The target was a DUF6894 domain-containing protein from Bradyrhizobium.

Target sequence: MPRYFFNIHSAEPSTDDTGEDLPDDEAAWHDATVFAAEVLKDIDGRFRPGQEWSLEVTDEAGKLIFCINIRGAPRAERADRQKEEGRFT

Starting nanobody binder, numbered sequentially along the chain: QVQLQESGGGLVQAGGSLRLSCAASGRSFQILHTGWFRQAPGKEREFVATISLVDGPTYYTDSVKGRFTISRDNAKNTVYLQMNSLKPDDTAVYYCAAITSAQYNVMSPDSYDYWGQGTQVTVSS

Every structure and every effect on binding described here was computed by a predictive model rather than measured.

The first trial put proline in place of the binder's Leu32, in CDR1, and was predicted to destabilize the complex greatly. Leucine had rested against the target's helical Phe35, Glu38, Val39 and Asp42, whereas the variant could not be placed reliably. Proline probably lost this nonpolar packing and may have distorted the loop.

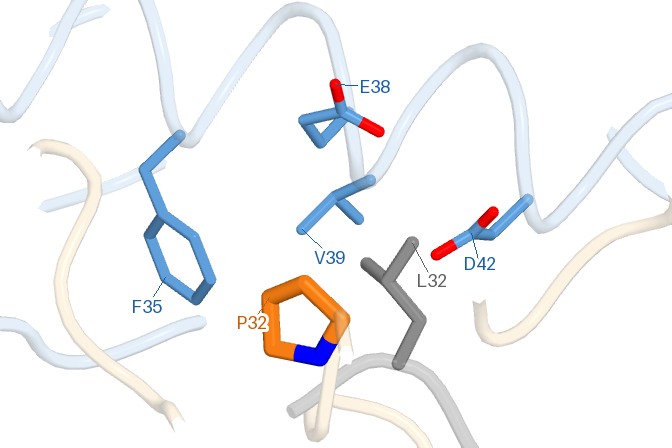
Proline in place of Leu32 near target Phe35, Glu38, Val39 and Asp42, with the old side chain gray, the new one orange and target residues blue. Only one of the repeated predictions is pictured each time, with dashes for its possible hydrogen bonds; the description keeps to bonds found in a majority of the models.

Tryptophan in place of Ser52, in CDR2, left the predicted stability essentially unchanged. Serine had only grazed target Asp42 and Arg46, while the indole lay against Arg46. Binder Val54 and Asp55 gained hydrogen bonds but lost their packing on target Val39 and Ile43, respectively, so gains and losses may have cancelled.

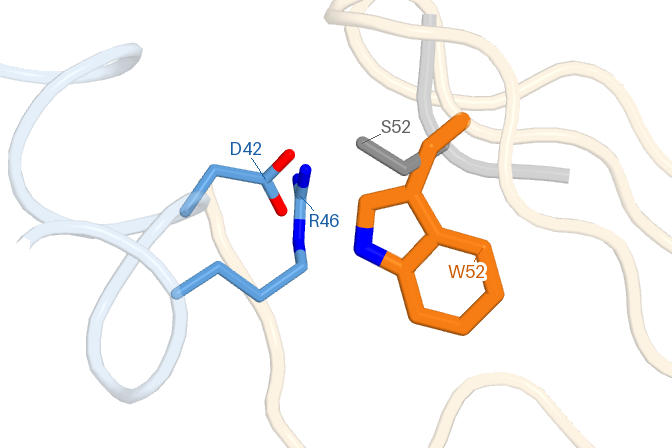
Tryptophan in place of Ser52, with target Asp42 and Arg46.

Phenylalanine in place of the binder's Leu32 was strongly disfavored by the calculation. No dependable binding arrangement emerged. Since the ring is also hydrophobic, leucine's site on the target helix seemed to require a particular shape as well.

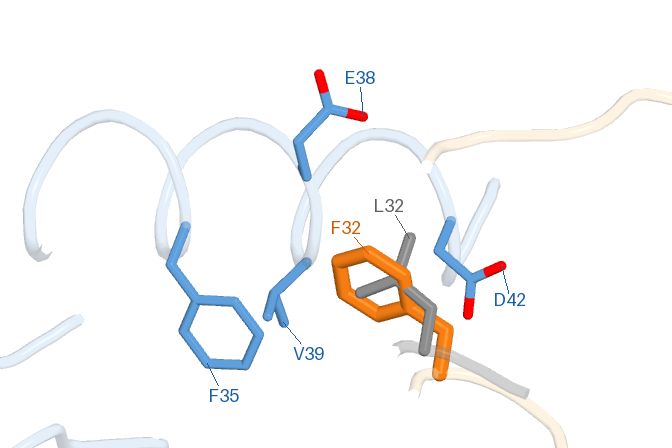
Phenylalanine in place of Leu32, with target Phe35, Glu38, Val39 and Asp42.

With isoleucine in place of Pro57, in CDR2, the calculation showed no clear preference. Both residues packed against target Arg46, and the loss of a few contacts elsewhere, including binder Asn77's hydrogen bond to target Thr18, had no evident cost.

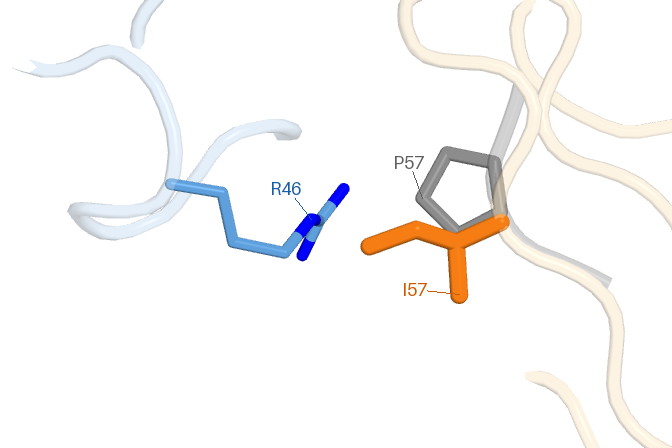
Isoleucine in place of Pro57, with target Arg46.

The next trial combined valine in place of Leu32, glutamate in place of Ser52 and arginine in place of Tyr59, and was predicted to destabilize the complex severely. The binder's placement became uncertain. Valine may have been too short for leucine's site, and the CDR2 mutations added charges near target Asp42 and Arg46, but these effects were not separated.

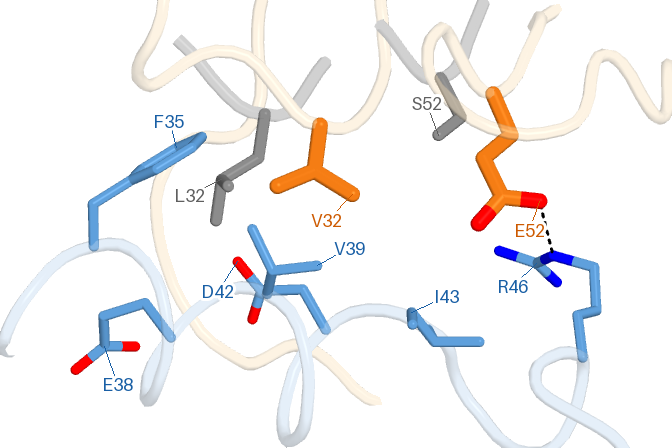
Valine in place of Leu32 and glutamate in place of Ser52, with target Phe35, Glu38, Val39, Asp42, Ile43 and Arg46.

Phenylalanine in place of Arg27, tyrosine in place of Gln30 and arginine in place of Leu32, all in CDR1, were together heavily disfavored. No reliable complex was modelled. The mutations removed the charge that had formed salt bridges with target Glu20 and Asp31 and put a charge in leucine's packing site, and either could have been costly.

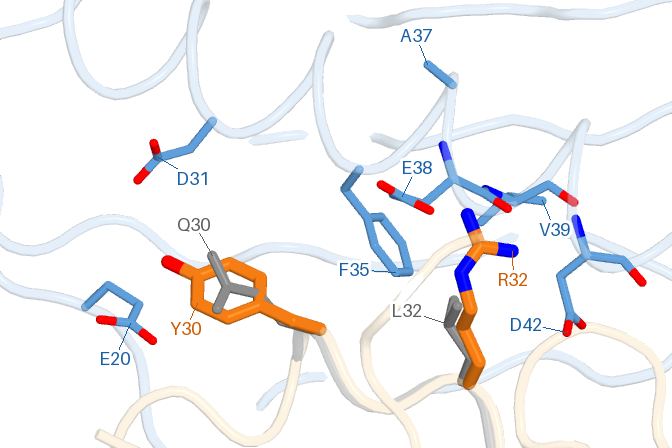
Arginine in place of Leu32 and tyrosine in place of Gln30, overlaid on the earlier design's pose, with target Glu20, Phe35, Glu38 and Asp42.

A variant with threonine in place of Ser28, serine in place of His33 and isoleucine in place of Val54 was predicted to destabilize the complex. Its position on the target was unresolved. Binder Ser28 had made no lasting contact, whereas His33 had hydrogen-bonded to target Asp42, a bond that the shorter serine might not have maintained.

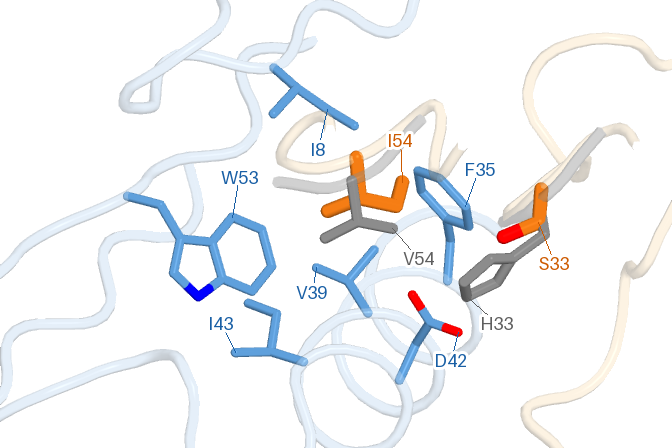
Isoleucine in place of Val54 and serine in place of His33, with target Val39, Asp42 and Ile43.

Isoleucine in place of Val54 alone was predicted to stabilize the complex, and this variant became the running best. Like valine, it packed on target Val39 and Ile43, and its extra carbon probably filled this hydrophobic patch better, although binder Leu32 lost contact with target Phe35. The preceding setback therefore seemed to involve the mutations at binder position 28 or 33.

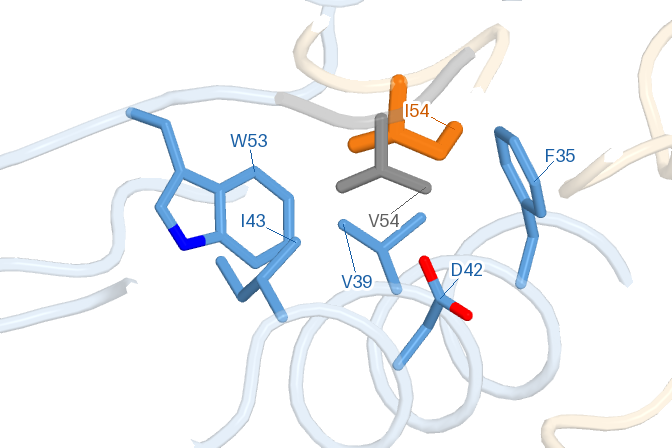
Isoleucine in place of Val54, with target Phe35, Val39, Asp42 and Ile43.

Arginine in place of Ser101, in CDR3, was favored by the calculation and joined Ile54 in the running best. Serine had scarcely reached target Glu38, while arginine packed against it. A positive charge plausibly suited this acidic helix, though no salt bridge was modelled.

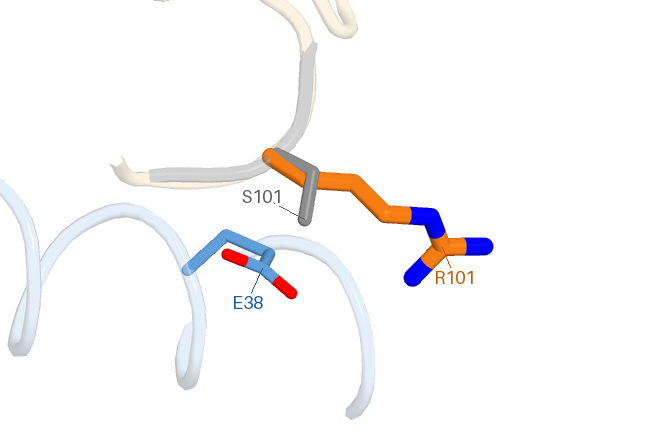
Arginine in place of Ser101, with target Glu38.

Tyrosine in place of the binder's Pro57 was predicted to destabilize the complex markedly. Both side chains lay against target Arg46, so the contacts did not explain the result.

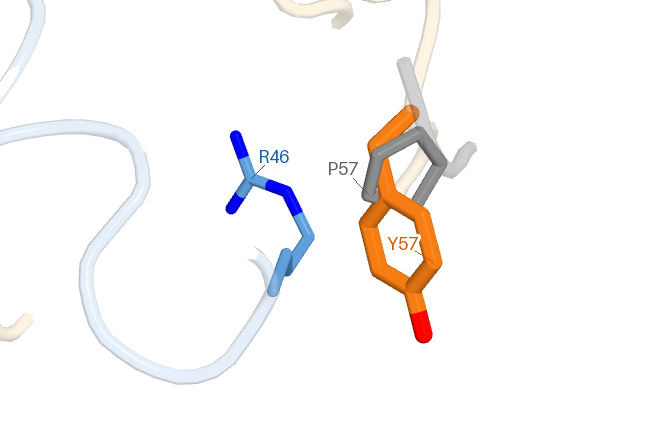
Tyrosine in place of Pro57, with target Arg46.

Glutamine in place of Phe29, phenylalanine in place of Gln30 and glycine in place of Tyr104 were jointly favored, and all were carried forward. The new Phe30 took over the packing on target Phe6, Glu20 and Phe35 from the old Phe29. Binder Gln29 retained contact with target Asp16 and hydrogen-bonded to the backbone of Gly19. This plausibly matched an aromatic ring to the aromatic patch and an amide to the polar loop. Position 104, in CDR3, made no persistent contact before or after, but an indirect contribution could not be excluded.

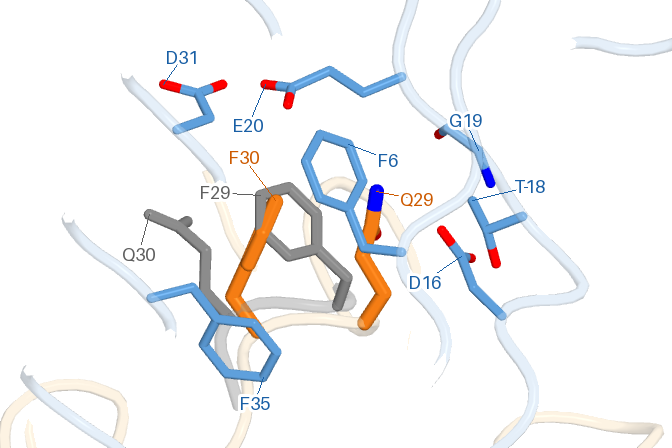
Glutamine in place of Phe29 and phenylalanine in place of Gln30, with target Phe6, Asp16, Gly19, Glu20 and Phe35.

The calculation disfavored the combination of tyrosine in place of Arg27, methionine in place of Leu53 and aspartate in place of Gln103. Tyrosine packed on target Glu20 and hydrogen-bonded to it through the backbone, but the salt bridges to Glu20 and Asp31 were gone, a likely cost. Binder Gln29 also changed hydrogen-bond partners, while Met53 and Asp103 had no consistent target contact.

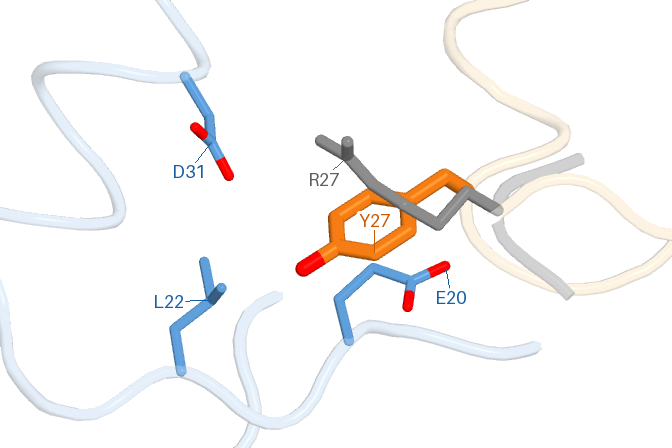
Tyrosine in place of Arg27, with target Glu20, Leu22 and Asp31.

Tyrosine in place of both Arg27 and Pro57, with valine in place of Thr100, was predicted to destabilize the complex substantially. Packing on target Glu20 again replaced the salt bridges, and binder Tyr57 still lay against target Arg46. Position 100, in CDR3, only brushed target Glu38 either way. New hydrogen bonds from binder Gln29 and Tyr59 apparently did not compensate.

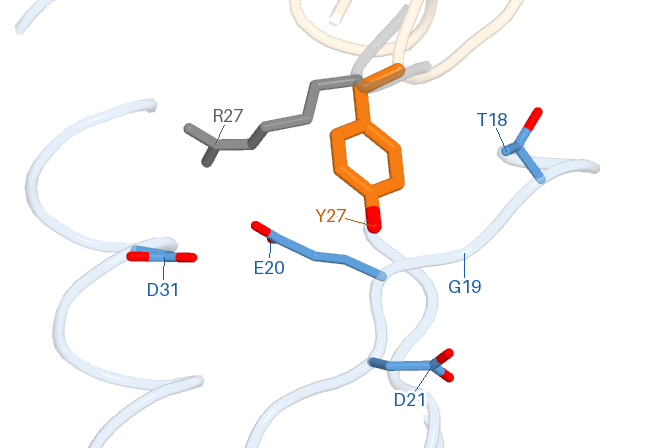
Tyrosine in place of Arg27, with target Gly19, Glu20 and Asp31.

Isoleucine in place of Thr34, tyrosine in place of Pro57 and threonine in place of Ser108 together left the predicted stability about level with the running best. Binder positions 34 and 108 made no regular target contact, and Tyr57 packed on target Arg46. Tyrosine's earlier penalty thus seemed to depend on the surrounding sequence, for reasons the contacts did not reveal.

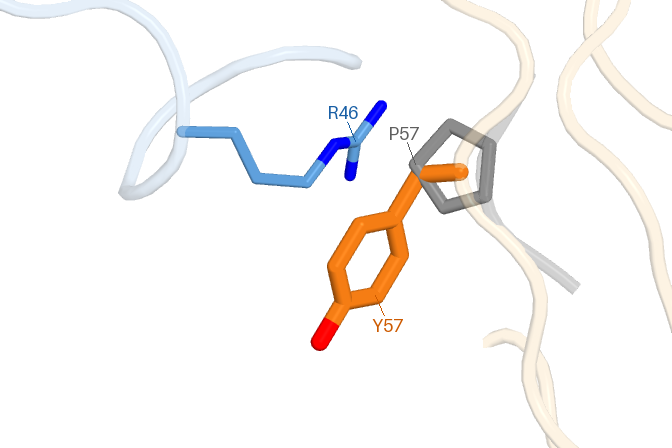
Tyrosine in place of Pro57, with target Arg46.

Asparagine in place of Phe30, tyrosine in place of Leu32 and serine in place of Ile54 were strongly disfavored as a set. The model found no convincing placement, probably because the binder's main hydrophobic contacts, spanning target Phe6, Phe35, Val39 and Ile43, were all altered at once.

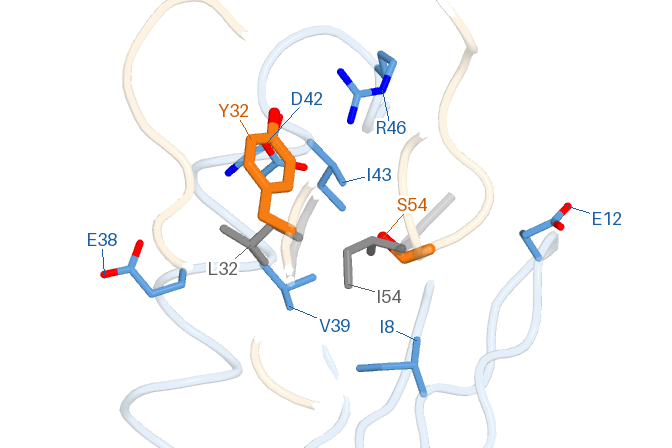
Tyrosine in place of Leu32 and serine in place of Ile54, overlaid on the earlier design's pose, with target Glu38, Val39, Asp42 and Ile43.

Phenylalanine in place of Gln29, serine in place of Phe30 and valine in place of Thr100 were predicted to destabilize the complex greatly. Binder Phe29 reclaimed target Phe6, Glu20 and Phe35, but the hydrogen bond to Gly19 disappeared. Ser30 hardly met target Phe35, and Val100 remained marginal to Glu38. Covering the aromatic patch from position 29 was apparently not enough.

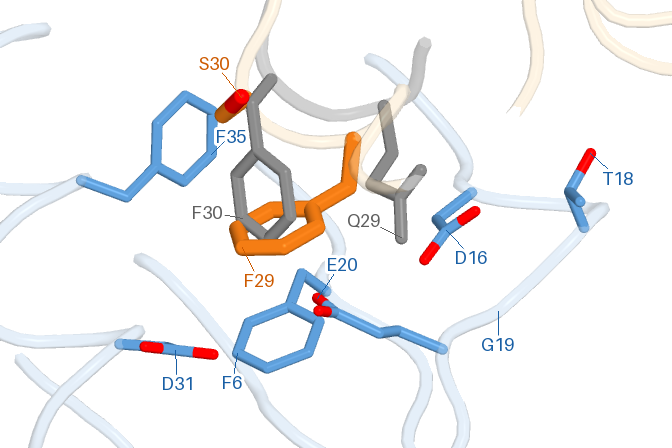
Phenylalanine in place of Gln29 and serine in place of Phe30, with target Phe6, Gly19, Glu20 and Phe35.

Tyrosine in place of the binder's Arg101 was disfavored by the calculation. In the running best, arginine now only skimmed target Glu38, whereas tyrosine packed against it. Closer contact did not help, suggesting that arginine's charge mattered more than its packing.

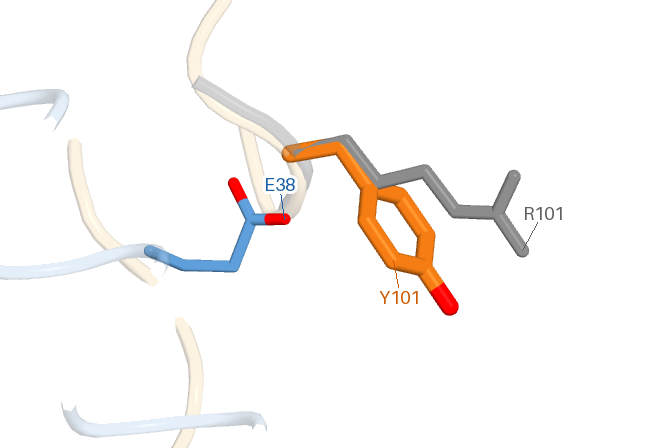
Tyrosine in place of Arg101, with target Glu38.

The best design overall carried Gln29, Phe30, Ile54, Arg101 and Gly104. The calculation strongly favored it over the starting nanobody, although its modelled interface was only moderately certain.

Final sequence: QVQLQESGGGLVQAGGSLRLSCAASGRSQFILHTGWFRQAPGKEREFVATISLIDGPTYYTDSVKGRFTISRDNAKNTVYLQMNSLKPDDTAVYYCAAITRAQGNVMSPDSYDYWGQGTQVTVSS

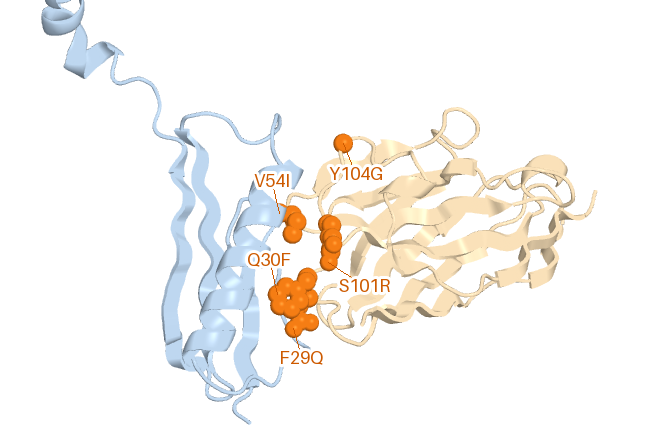
The whole final complex, with the target pale blue, the binder pale orange and side chains that differ from the start as orange spheres.

Against this target, the predictions favored well-fitted hydrophobic side chains flanked by polar and positive ones. The binder's hydrophobic contacts came from Phe30 on target Phe6 and Phe35, Leu32 on the helix around Val39, and Ile54 on Val39 and Ile43. Around them, binder Arg27 paired with target Glu20 and Asp31, Arg101 sat near Glu38, and Gln29 and His33 hydrogen-bonded to Gly19 and Asp42, respectively. The evidence for positions 27, 29, 30 and 33 came only from combined mutations. Binder Asp55's salt bridge to target Arg46 and Ala102's backbone hydrogen bond to Glu38 were also present but untested. The predictions argued against replacing Leu32, exchanging either arginine for an aromatic residue, or putting small polar side chains at positions 30 and 54, and they showed no benefit from added bulk beside target Arg46.